# Mutating a minibinder against the UPF0102 protein B8X00_00290

The target is B8X00_00290 from Acetobacter, or possibly one domain of it: MVERRLSQQAADVHNIANKCSAQQVPASAAKRARGYESYKRGLAAEEAVCQRLRAAGWSILLQRAKTRRGEIDIVAQNGATICFVEVKQRQTLRGAAECLSVTQSRRLYRAAECLLQSHPYWQYENLRFDLFMLDAQGQMEWLEDIIRQM

The starting binder is a 67-residue miniprotein: MKKSKEEAYKQLKVGIKILQAIDKDFKPKYSLEELKNMTLEELEEASKELRKISKKIYKKHGLPIDD

Here is the predicted structure of the unmutated complex.
């Protein structure tokens, strides 16, 4: 009997994996810039906030919503209230006033206006702007209604 | 070309709801039902009034004023 060197067992998967690329494991994170590592931490923080919002009864409408007037990290809805949410990461949770000042300078209300105009099917009676702060240990502070509380 | 009445109403509603979210003391002059019954010209005039009010509210809260 002639042996079949069926080296094709991995070759077929290799060919499909190359075309599907999603099943290929990237080489190493060492070949990526620090920008990718910071990007990954931002994604984890946003996901943690989304989970906290869902646990509180909110549905996530949009994430990282870009407009001509700025970007909103999360748009969520609970009943008749739509909330525009900013996520900030700090080494500690101190300095809520500092985070509020930065958030205000980003002109969140203009970006929210753009999103509401481009989504006229969203039904709501109330709007709110919230801030989540996360520290390096994953501790989270949820500041509700940050613009009106000024 | 001018926007329709419906588009003008929707834009004005958005502006009003944003100001309500920014300032607890803001009280809109018209209900949403009253706005729905306005002509396009009336809606445009209400929008001009709202822009003047919004400038004062943005300044009150330290928000950027954009022309």
């Amino acid at each position: 009997m002639v042996e079949r060197r069926l080296s094709q067992q991995a070759a077929d998967v290799h060919n499909i994996a190359n075309k599907c690329s999603a099943q290929q494991v990237p080489a190493s994170a060492a070949k990526r810039a620090r920008g990718y590592e910071s990007y990954k931490r931002g994604l984890a923080a946003e996901e943690a906030v989304c989970q906290r919002l869902r646990a509180a009864g909110w549905s996530i409408l949009l994430q990282r919503a870009k407009t001509r007037r700025g970007e909103i990290d999360i748009v969520a809805q609970n009943g008749a209230t739509i909330c525009f949410v900013e996520v900030k990461q700090r080494q500690t949770l101190r300095g809520a006033a500092e985070c509020l000042s930065v958030t205000q300078s980003r002109r969140l209300y203009r970006a929210a206006e753009c999103l509401l105009q481009s989504h006229p099917y969203w039904q709501y009676e109330n709007l709110r702007f919230d801030l989540f702060m996360l520290d390096a240990q994953g501790q989270m502070e949820w500041l509700e209604d940050i613009i009106r509380q000024m | 070309m001018k926007k329709s009445k419906e588009e003008a109403y929707k834009q004005l509603k958005v502006g009003i709801k944003i100001l309500q979210a920014i300032d607890k003391d803001f009280k809109p002059k018209y209900s949403l039902e009253e706005l729905k019954n306005m002509t396009l010209e009336e809606l445009e005039e209400a929008s001009k009034e709202l822009r003047k009010i919004s400038k004062k509210i943005y300044k009150k809260h330290g928000l950027p004023i954009d022309d």

The site spans a helical stretch of the target (V102 to Q117), strand residues L127 and F129, and loop residues including P120, Y124, E125, I147 and R148. The binder meets it with helix 1, helix 3 and its tail loop. Residues cited with numbers up to 67 are the binder's, and all higher ones are the target's.

All structures and binding changes here are computed, not observed in experiments. Each candidate is made from, and compared with, the template, meaning the best design so far.

## Candidate 1

Q: What do Q20->H and I22->P in helix 1 do together with Y58->S in helix 3?

A: The candidate is predicted to bind far worse, and no reliable pose emerges. In the template, the Q20 backbone hydrogen-bonds to target R148, I22 rests against Y109 and I147, and Y58 also touches Y109. Proline may disrupt the helix, while serine offers Y109 little surface.

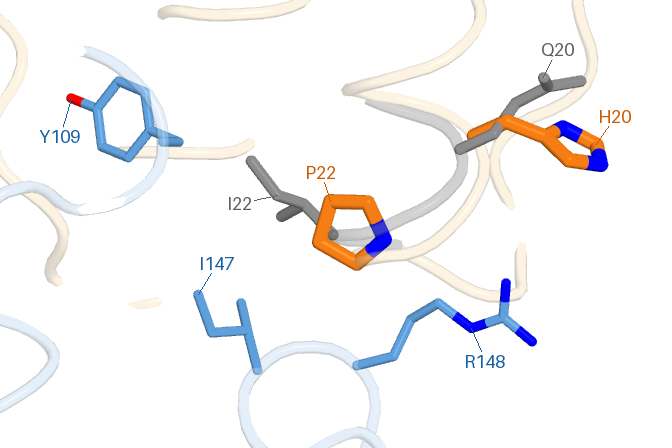
I22->P and Q20->H overlaid on the template's pose near Y109, I147 and R148, with old side chains gray, new ones orange and target residues blue. The close-ups each come from a single predicted structure, whose polar contacts are dashed; the text counts only contacts that most of the models share.

## Candidate 2

Q: How does V14->N in helix 1 fare alongside L63->Y and P64->Q in the tail?

A: It ranks far worse, with no trustworthy placement on the target. V14 normally nestles against target E113, L116 and Q117, L63 against Q104 and Y109, and P64 against R107. Making these nonpolar side chains more polar plausibly weakens the packing in both regions.

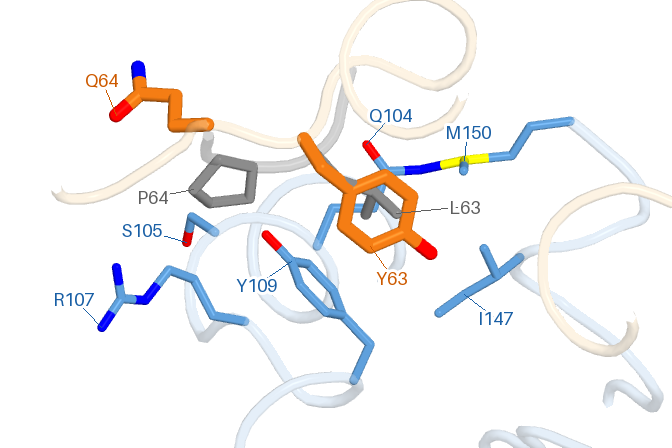
L63->Y and P64->Q superimposed on the template's pose near target Q104, R107 and Y109.

## Candidate 3

Q: What follows from K10->L and A21->K, both in helix 1?

A: Predicted affinity is much lower, and the pose is uncertain. K10 only grazes target P120 in the template, whereas A21 sits against L127 and F129. A long, charged lysine on that hydrophobic patch is the likelier problem, though it is not tested alone.

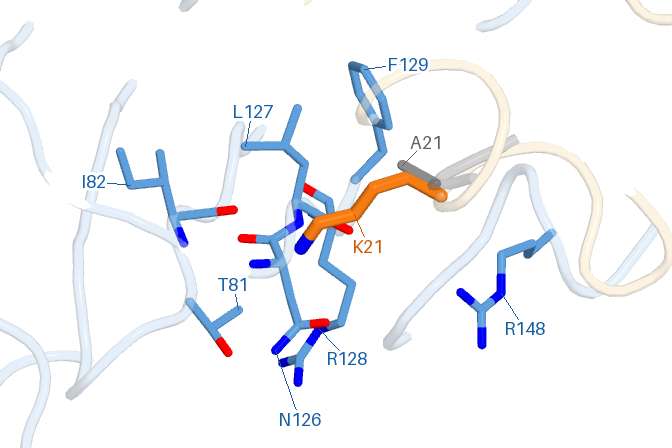
A21->K overlaid on the template's pose near target L127, R128 and F129.

## Candidate 4

Q: What is the effect of K10->H, I18->F and P64->A?

A: The combination is computed to be strongly unfavorable. H10 packs against target P120, while A64 gives up proline's contacts with R107 and Y109 and just brushes R106. F18 reaches Y109, E113 and F129 but leaves L127. Since V14 also loses E113 and I22 loses I147, the rigid ring may be displacing helix 1.

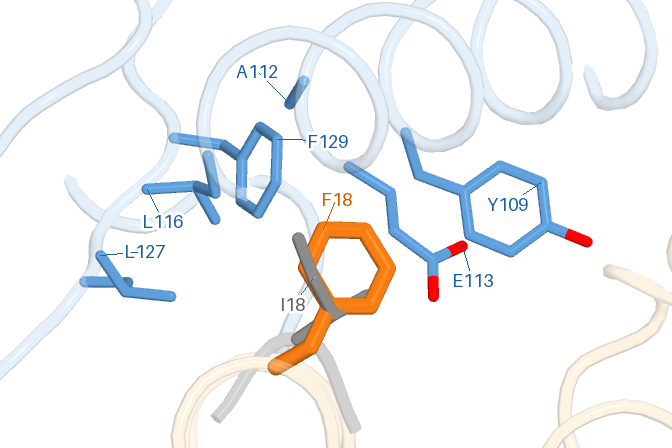
I18->F among target Y109, A112, E113, L116, L127 and F129.

## Candidate 5

Q: How does the binder respond to K13->G, I18->Q and I65->V?

A: It is expected to be a much weaker binder, and it has no dependable pose. Glycine removes the side chain lying on target Y124 and tends to loosen helices. Glutamine puts a polar amide where I18 meets hydrophobic A112, L116 and L127. Either could matter more than trimming I65, which hardly reaches Y109.

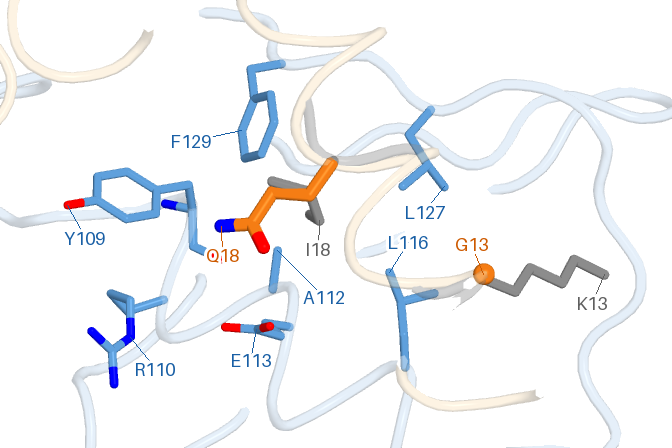
I18->Q and K13->G superimposed on the template's pose, with target A112, L116 and L127 among the residues drawn.

## Candidate 6

Q: What happens with Q11->N and K17->D in helix 1?

A: Predicted affinity is essentially unchanged, and the template stays. Position 11 skims target Q117 either way. D17 loses lysine's salt bridge and hydrogen bond to E125, but still packs against Y124 and L127 and hydrogen-bonds to Y124. K13 leaves Y124, while K10 gains a bond to the Q117 backbone, so gains may offset losses.

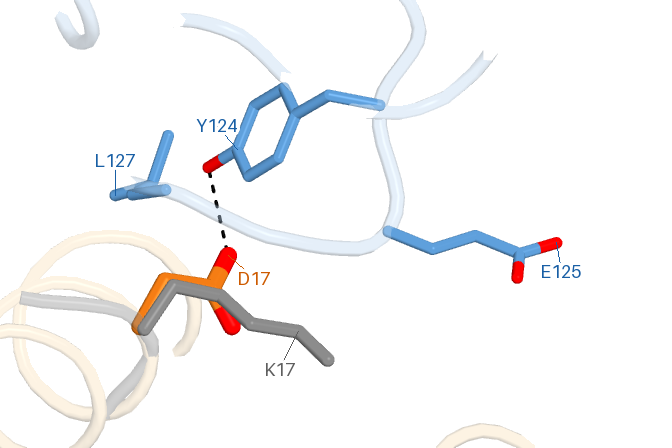
K17->D beside target Y124, E125 and L127.

## Candidate 7

Q: Where do A21->E, I22->N and P64->N leave the design?

A: The candidate ranks far worse and cannot be placed with confidence. Charged or polar groups replace A21, which faces target L127 and F129, and I22, which faces Y109 and I147. The tail's proline goes too. Together with candidate 3, this suggests that position 21 does not suit a long side chain of either charge.

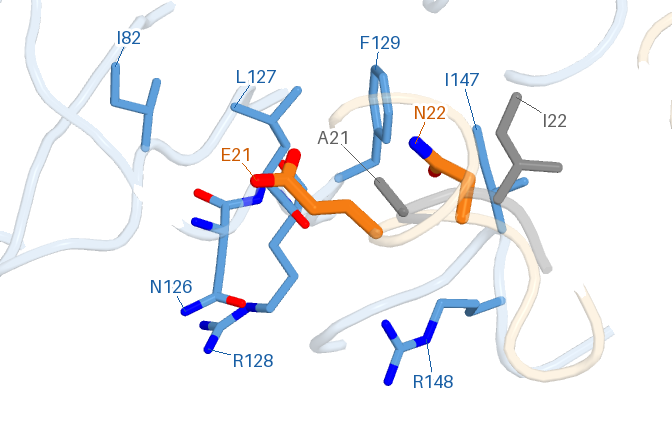
I22->N and A21->E overlaid on the template's pose near target L127, F129 and I147.

## Candidate 8

Q: What comes of pairing K10->H with K13->R?

A: This pair is predicted to bind better, and the candidate becomes the template. Where K10 only grazed target P120, H10 packs against P120 and Q117 and hydrogen-bonds to the backbone of L116 and Q117. R13 bonds to the Y124 backbone and forms a salt bridge with E125, which suits arginine's long reach and hydrogen-bond donors. These gains apparently outweigh the lost salt bridge between binder D66 and target R110.

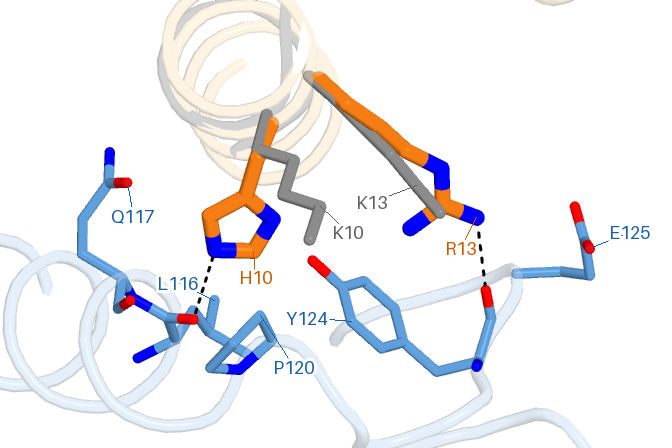
K10->H and K13->R with target L116, Q117, P120, Y124 and E125.

## Candidate 9

Q: How do Q11->A and V14->E compare with the template?

A: They are computed to be highly unfavorable, leaving no credible pose. Q11 has little contact with target Q117 to lose. Glutamate at 14, however, would put a negative charge beside E113 and against hydrophobic L116, making it the more probable cause.

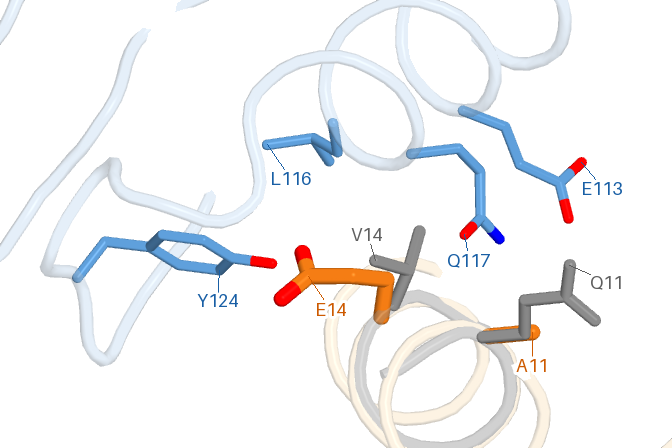
V14->E and Q11->A superimposed on the template's pose near target E113, L116 and Q117.

## Candidate 10

Q: What results from S4->T, Q11->E and P64->A?

A: Predicted affinity is higher, and all three mutations carry forward. Position 4 makes no lasting target contact, and position 11 still only skims Q117. P64, which in this template packs against V102 and R106, gives way to an alanine whose backbone hydrogen-bonds to R106. The L63 backbone gains a bond to Y109, and I65 settles against R110, perhaps because the tail is freer without proline.

K10->H and P64->A have now both appeared in improved designs, which points to I18->F as the likely liability in candidate 4.

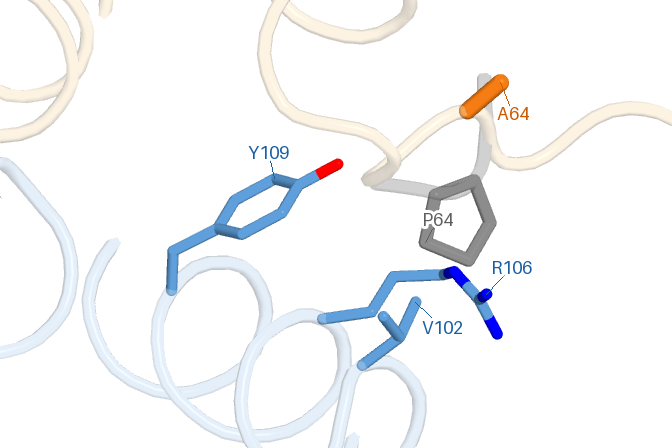
P64->A near target V102, R106 and Y109.

## Candidate 11

Q: What does G15->K in helix 1 do when combined with Y58->L in helix 3?

A: The result is expected to be a stronger binder and takes over as the template. G15 scarcely touched target E113, whereas K15 forms a salt bridge with it. L58 keeps the packing that tyrosine had against Y109, and the E11 backbone gains a hydrogen bond to Q117. Charge pairing and a steadier helix are plausible reasons, but neither mutation is isolated.

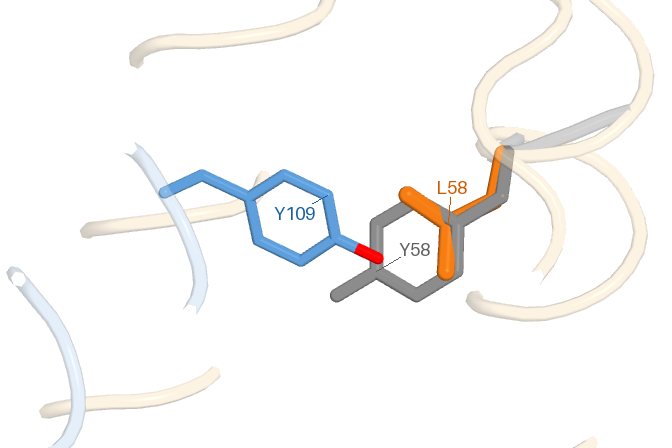
Y58->L beside target Y109.

## Candidate 12

Q: How do I18->A, L58->F and L63->A play out?

A: The candidate is predicted to bind much worse. A18 touches only target Y109, abandoning A112, E113, L116 and L127. A63 loses leucine's hold on S105, R106 and Y109, and binder G62 and I65 let go of R106. F58 spreads onto S105 and R106, but this apparently cannot make up for shrinking two hydrophobic anchors.

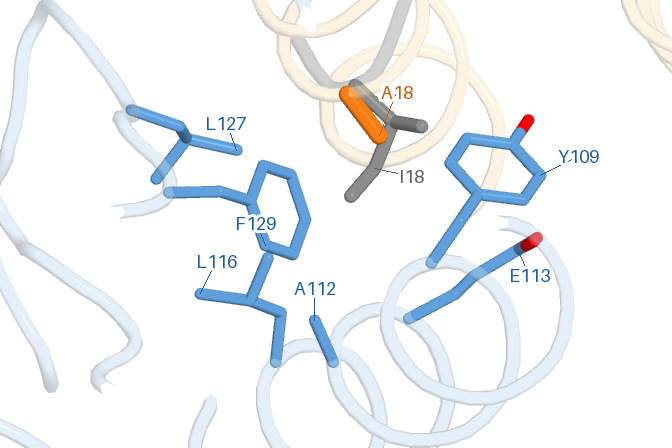
I18->A among target Y109, A112, E113, L116, L127 and F129.

## Candidate 13

Q: What do E11->L and Q20->F do in helix 1?

A: The candidate ranks about level with the template and is not adopted. L11 still packs against target Q117 but lacks the backbone hydrogen bond. F20 lies against R148 and bonds to it through the backbone, where Q20 made only glancing contact. These positions may be tolerant, or the effects may cancel.

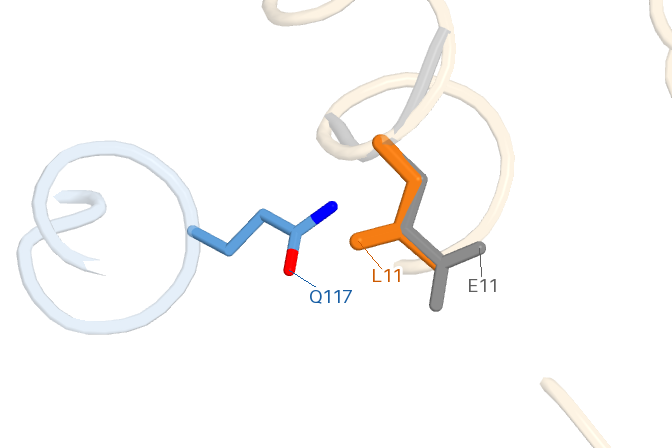
E11->L next to target Q117.

## Candidate 14

Q: What is the outcome of H10->Q with R13->W?

A: Predicted affinity is lower. Q10 keeps the contacts with target L116 and P120 but loses Q117. W13 still packs against and hydrogen-bonds to Y124, but loses the bond to its backbone and, being uncharged, cannot form a salt bridge with E125. K17 loses its own bridge to E125, and E11 its bond to Q117. A thinner polar network probably explains the drop.

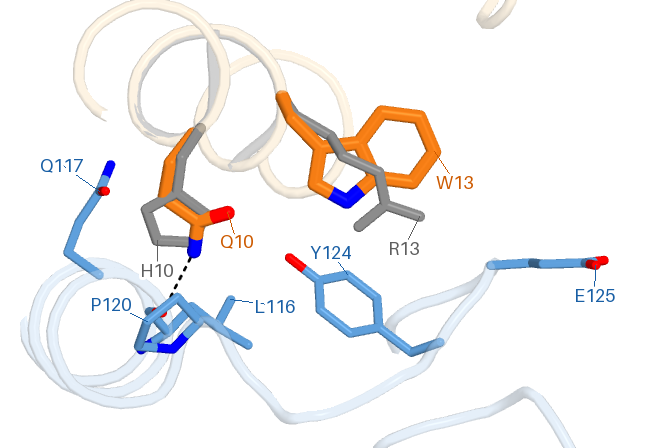
H10->Q and R13->W with target L116, Q117, P120, Y124 and E125.

## Candidate 15

Q: How does the design fare with H10->D, L58->Y and I65->L?

A: It ranks worse. Y58 and L65 keep their predecessors' partners, target Y109 for the first and R106 and R110 for the second. D10 makes no stable contact, E11 comes away from Q117, and R13 loses its bridge to E125. Position 10 is the likely cause, since a short aspartate cannot donate hydrogen bonds to backbone carbonyls as histidine can.

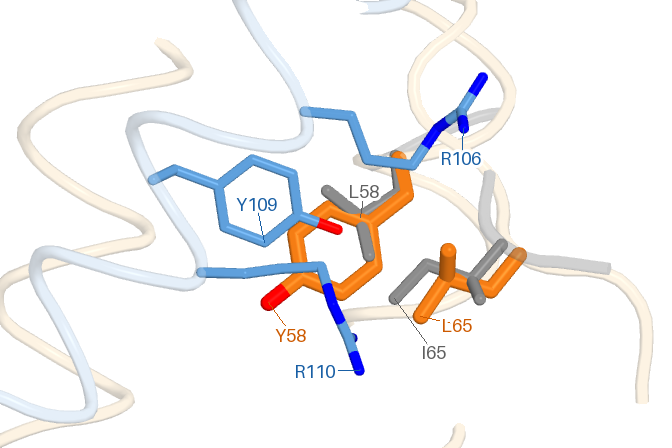
I65->L and L58->Y near target R106, Y109 and R110.

## Candidate 16

Q: What about V14->I together with I65->V?

A: The computed effect is roughly neutral, so the template stands. I14 meets target E113, L116 and Q117 just as valine does, suggesting room for a slightly larger hydrophobic group. V65 touches R106 and R110 only lightly. H10 loses Q117 and E11 loses its bond to it, and the contacts do not explain why this costs so little.

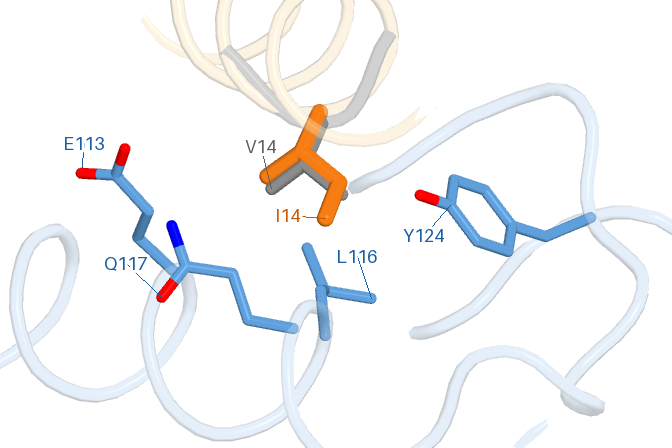
V14->I among target E113, L116, Q117 and Y124.

## Candidate 17

Q: What do V14->H, K17->Y and I65->R bring?

A: This set is predicted to bind worse. H14 leaves target E113 and Q117 and hydrogen-bonds to Y124 and the L116 backbone, while H10 loses its bonds to L116 and Q117, so the histidines may compete. Y17 keeps lysine's packing but not its salt bridge or hydrogen bond to E125. R65 brings positive charge close to R69 and R110.

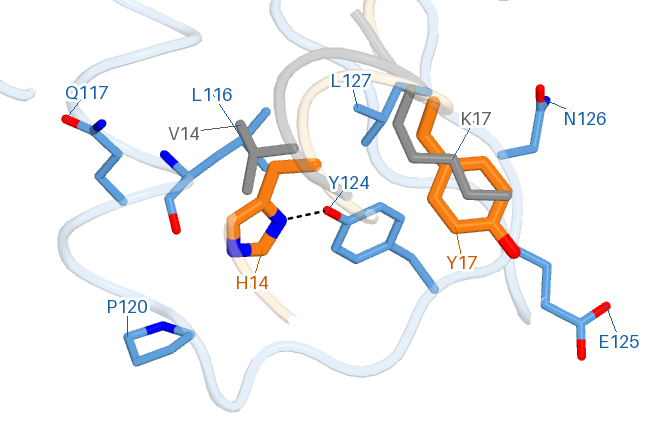
V14->H and K17->Y near target L116, Q117, Y124, E125 and L127.

## Candidate 18

Q: How does I22->L in helix 1 combine with L63->F in the tail?

A: Predicted affinity barely moves, and neither mutation is kept. L22 holds target Y109 but loses I147. The larger F63 picks up I147 and V102 while keeping S105, R106 and Y109, although its backbone bond to Y109 goes and I65 leaves R110. One hydrophobic side chain seems to cover what the other vacates.

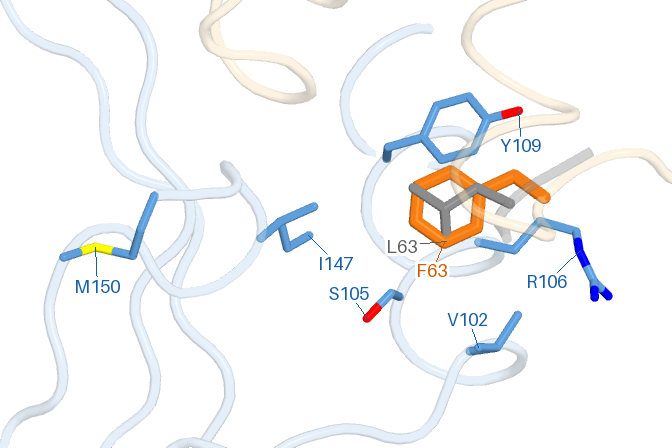
L63->F among target V102, S105, R106, Y109, I147 and M150.

## Candidate 19

Q: What is the effect of I18->M with I65->R?

A: The candidate is expected to bind about as well as the template, which is retained. M18 keeps all of isoleucine's partners and adds target Y109 and F129. Its flexibility may let it fit where phenylalanine seemed not to. R65 trades packing for proximity to the like-charged R69 and R110, and R13, A21 and K24 each lose some packing, so a gain at 18 could be masked.

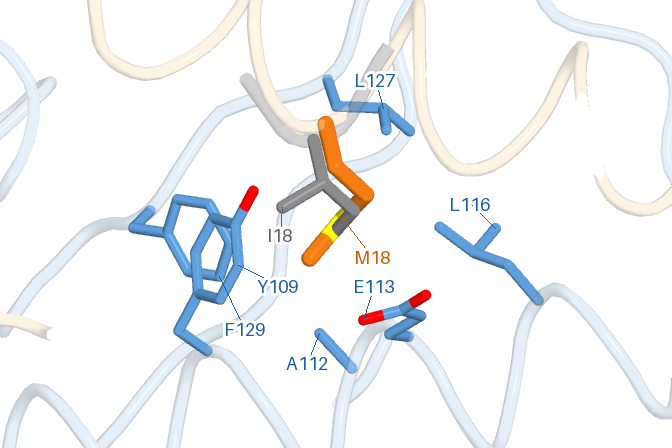
I18->M among target Y109, A112, E113, L116, L127 and F129.

## The best design

Candidate 11 is the best overall, carrying S4->T, K10->H, Q11->E, K13->R, G15->K, Y58->L and P64->A. It is predicted to bind far better than the starting design, and its interface is modelled with confidence.

Its sequence is: MKKTKEEAYHELRVKIKILQAIDKDFKPKYSLEELKNMTLEELEEASKELRKISKKILKKHGLAIDD

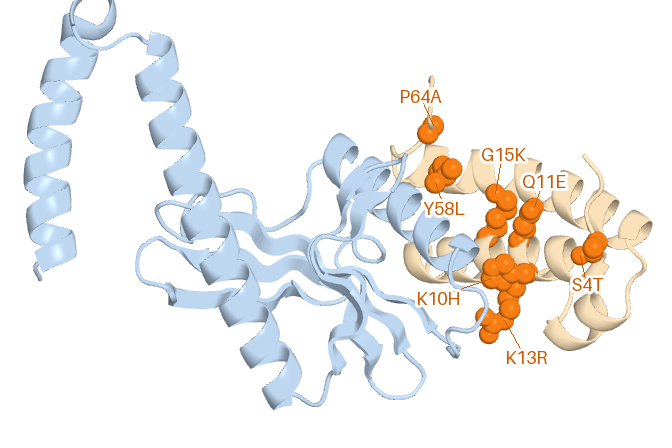
The final complex, with the target pale blue, the binder pale orange and side chains that differ from the start as orange spheres.

## What this target wants

Because the mutations come in groups, preferences at single positions are inferences. The predictions favor a hydrophobic face on binder helix 1: valine or isoleucine at 14 against target L116, isoleucine or methionine at 18 against A112, L116 and L127, a small alanine at 21 against L127 and F129, and isoleucine or leucine at 22 against Y109.

Around that face, they favor histidine at 10 to bond with the target's L116 and Q117 backbone, arginine at 13 for Y124 and E125, and lysine at 15 for E113. Lysine at 17 also pairs with E125, though that bridge appears dispensable. At the other end, they favor leucine at 58 and leucine or phenylalanine at 63 against Y109, with alanine at 64 in a tail whose backbone bonds to R106. Binder positions 11, 20 and 65 look more forgiving.

The predictions argue against polar or charged side chains at 14, 18, 21 and 22, proline within helix 1, phenylalanine at 18, shrinking 18 and 63 together to alanine, and replacements at 10 and 13 that give up their polar contacts.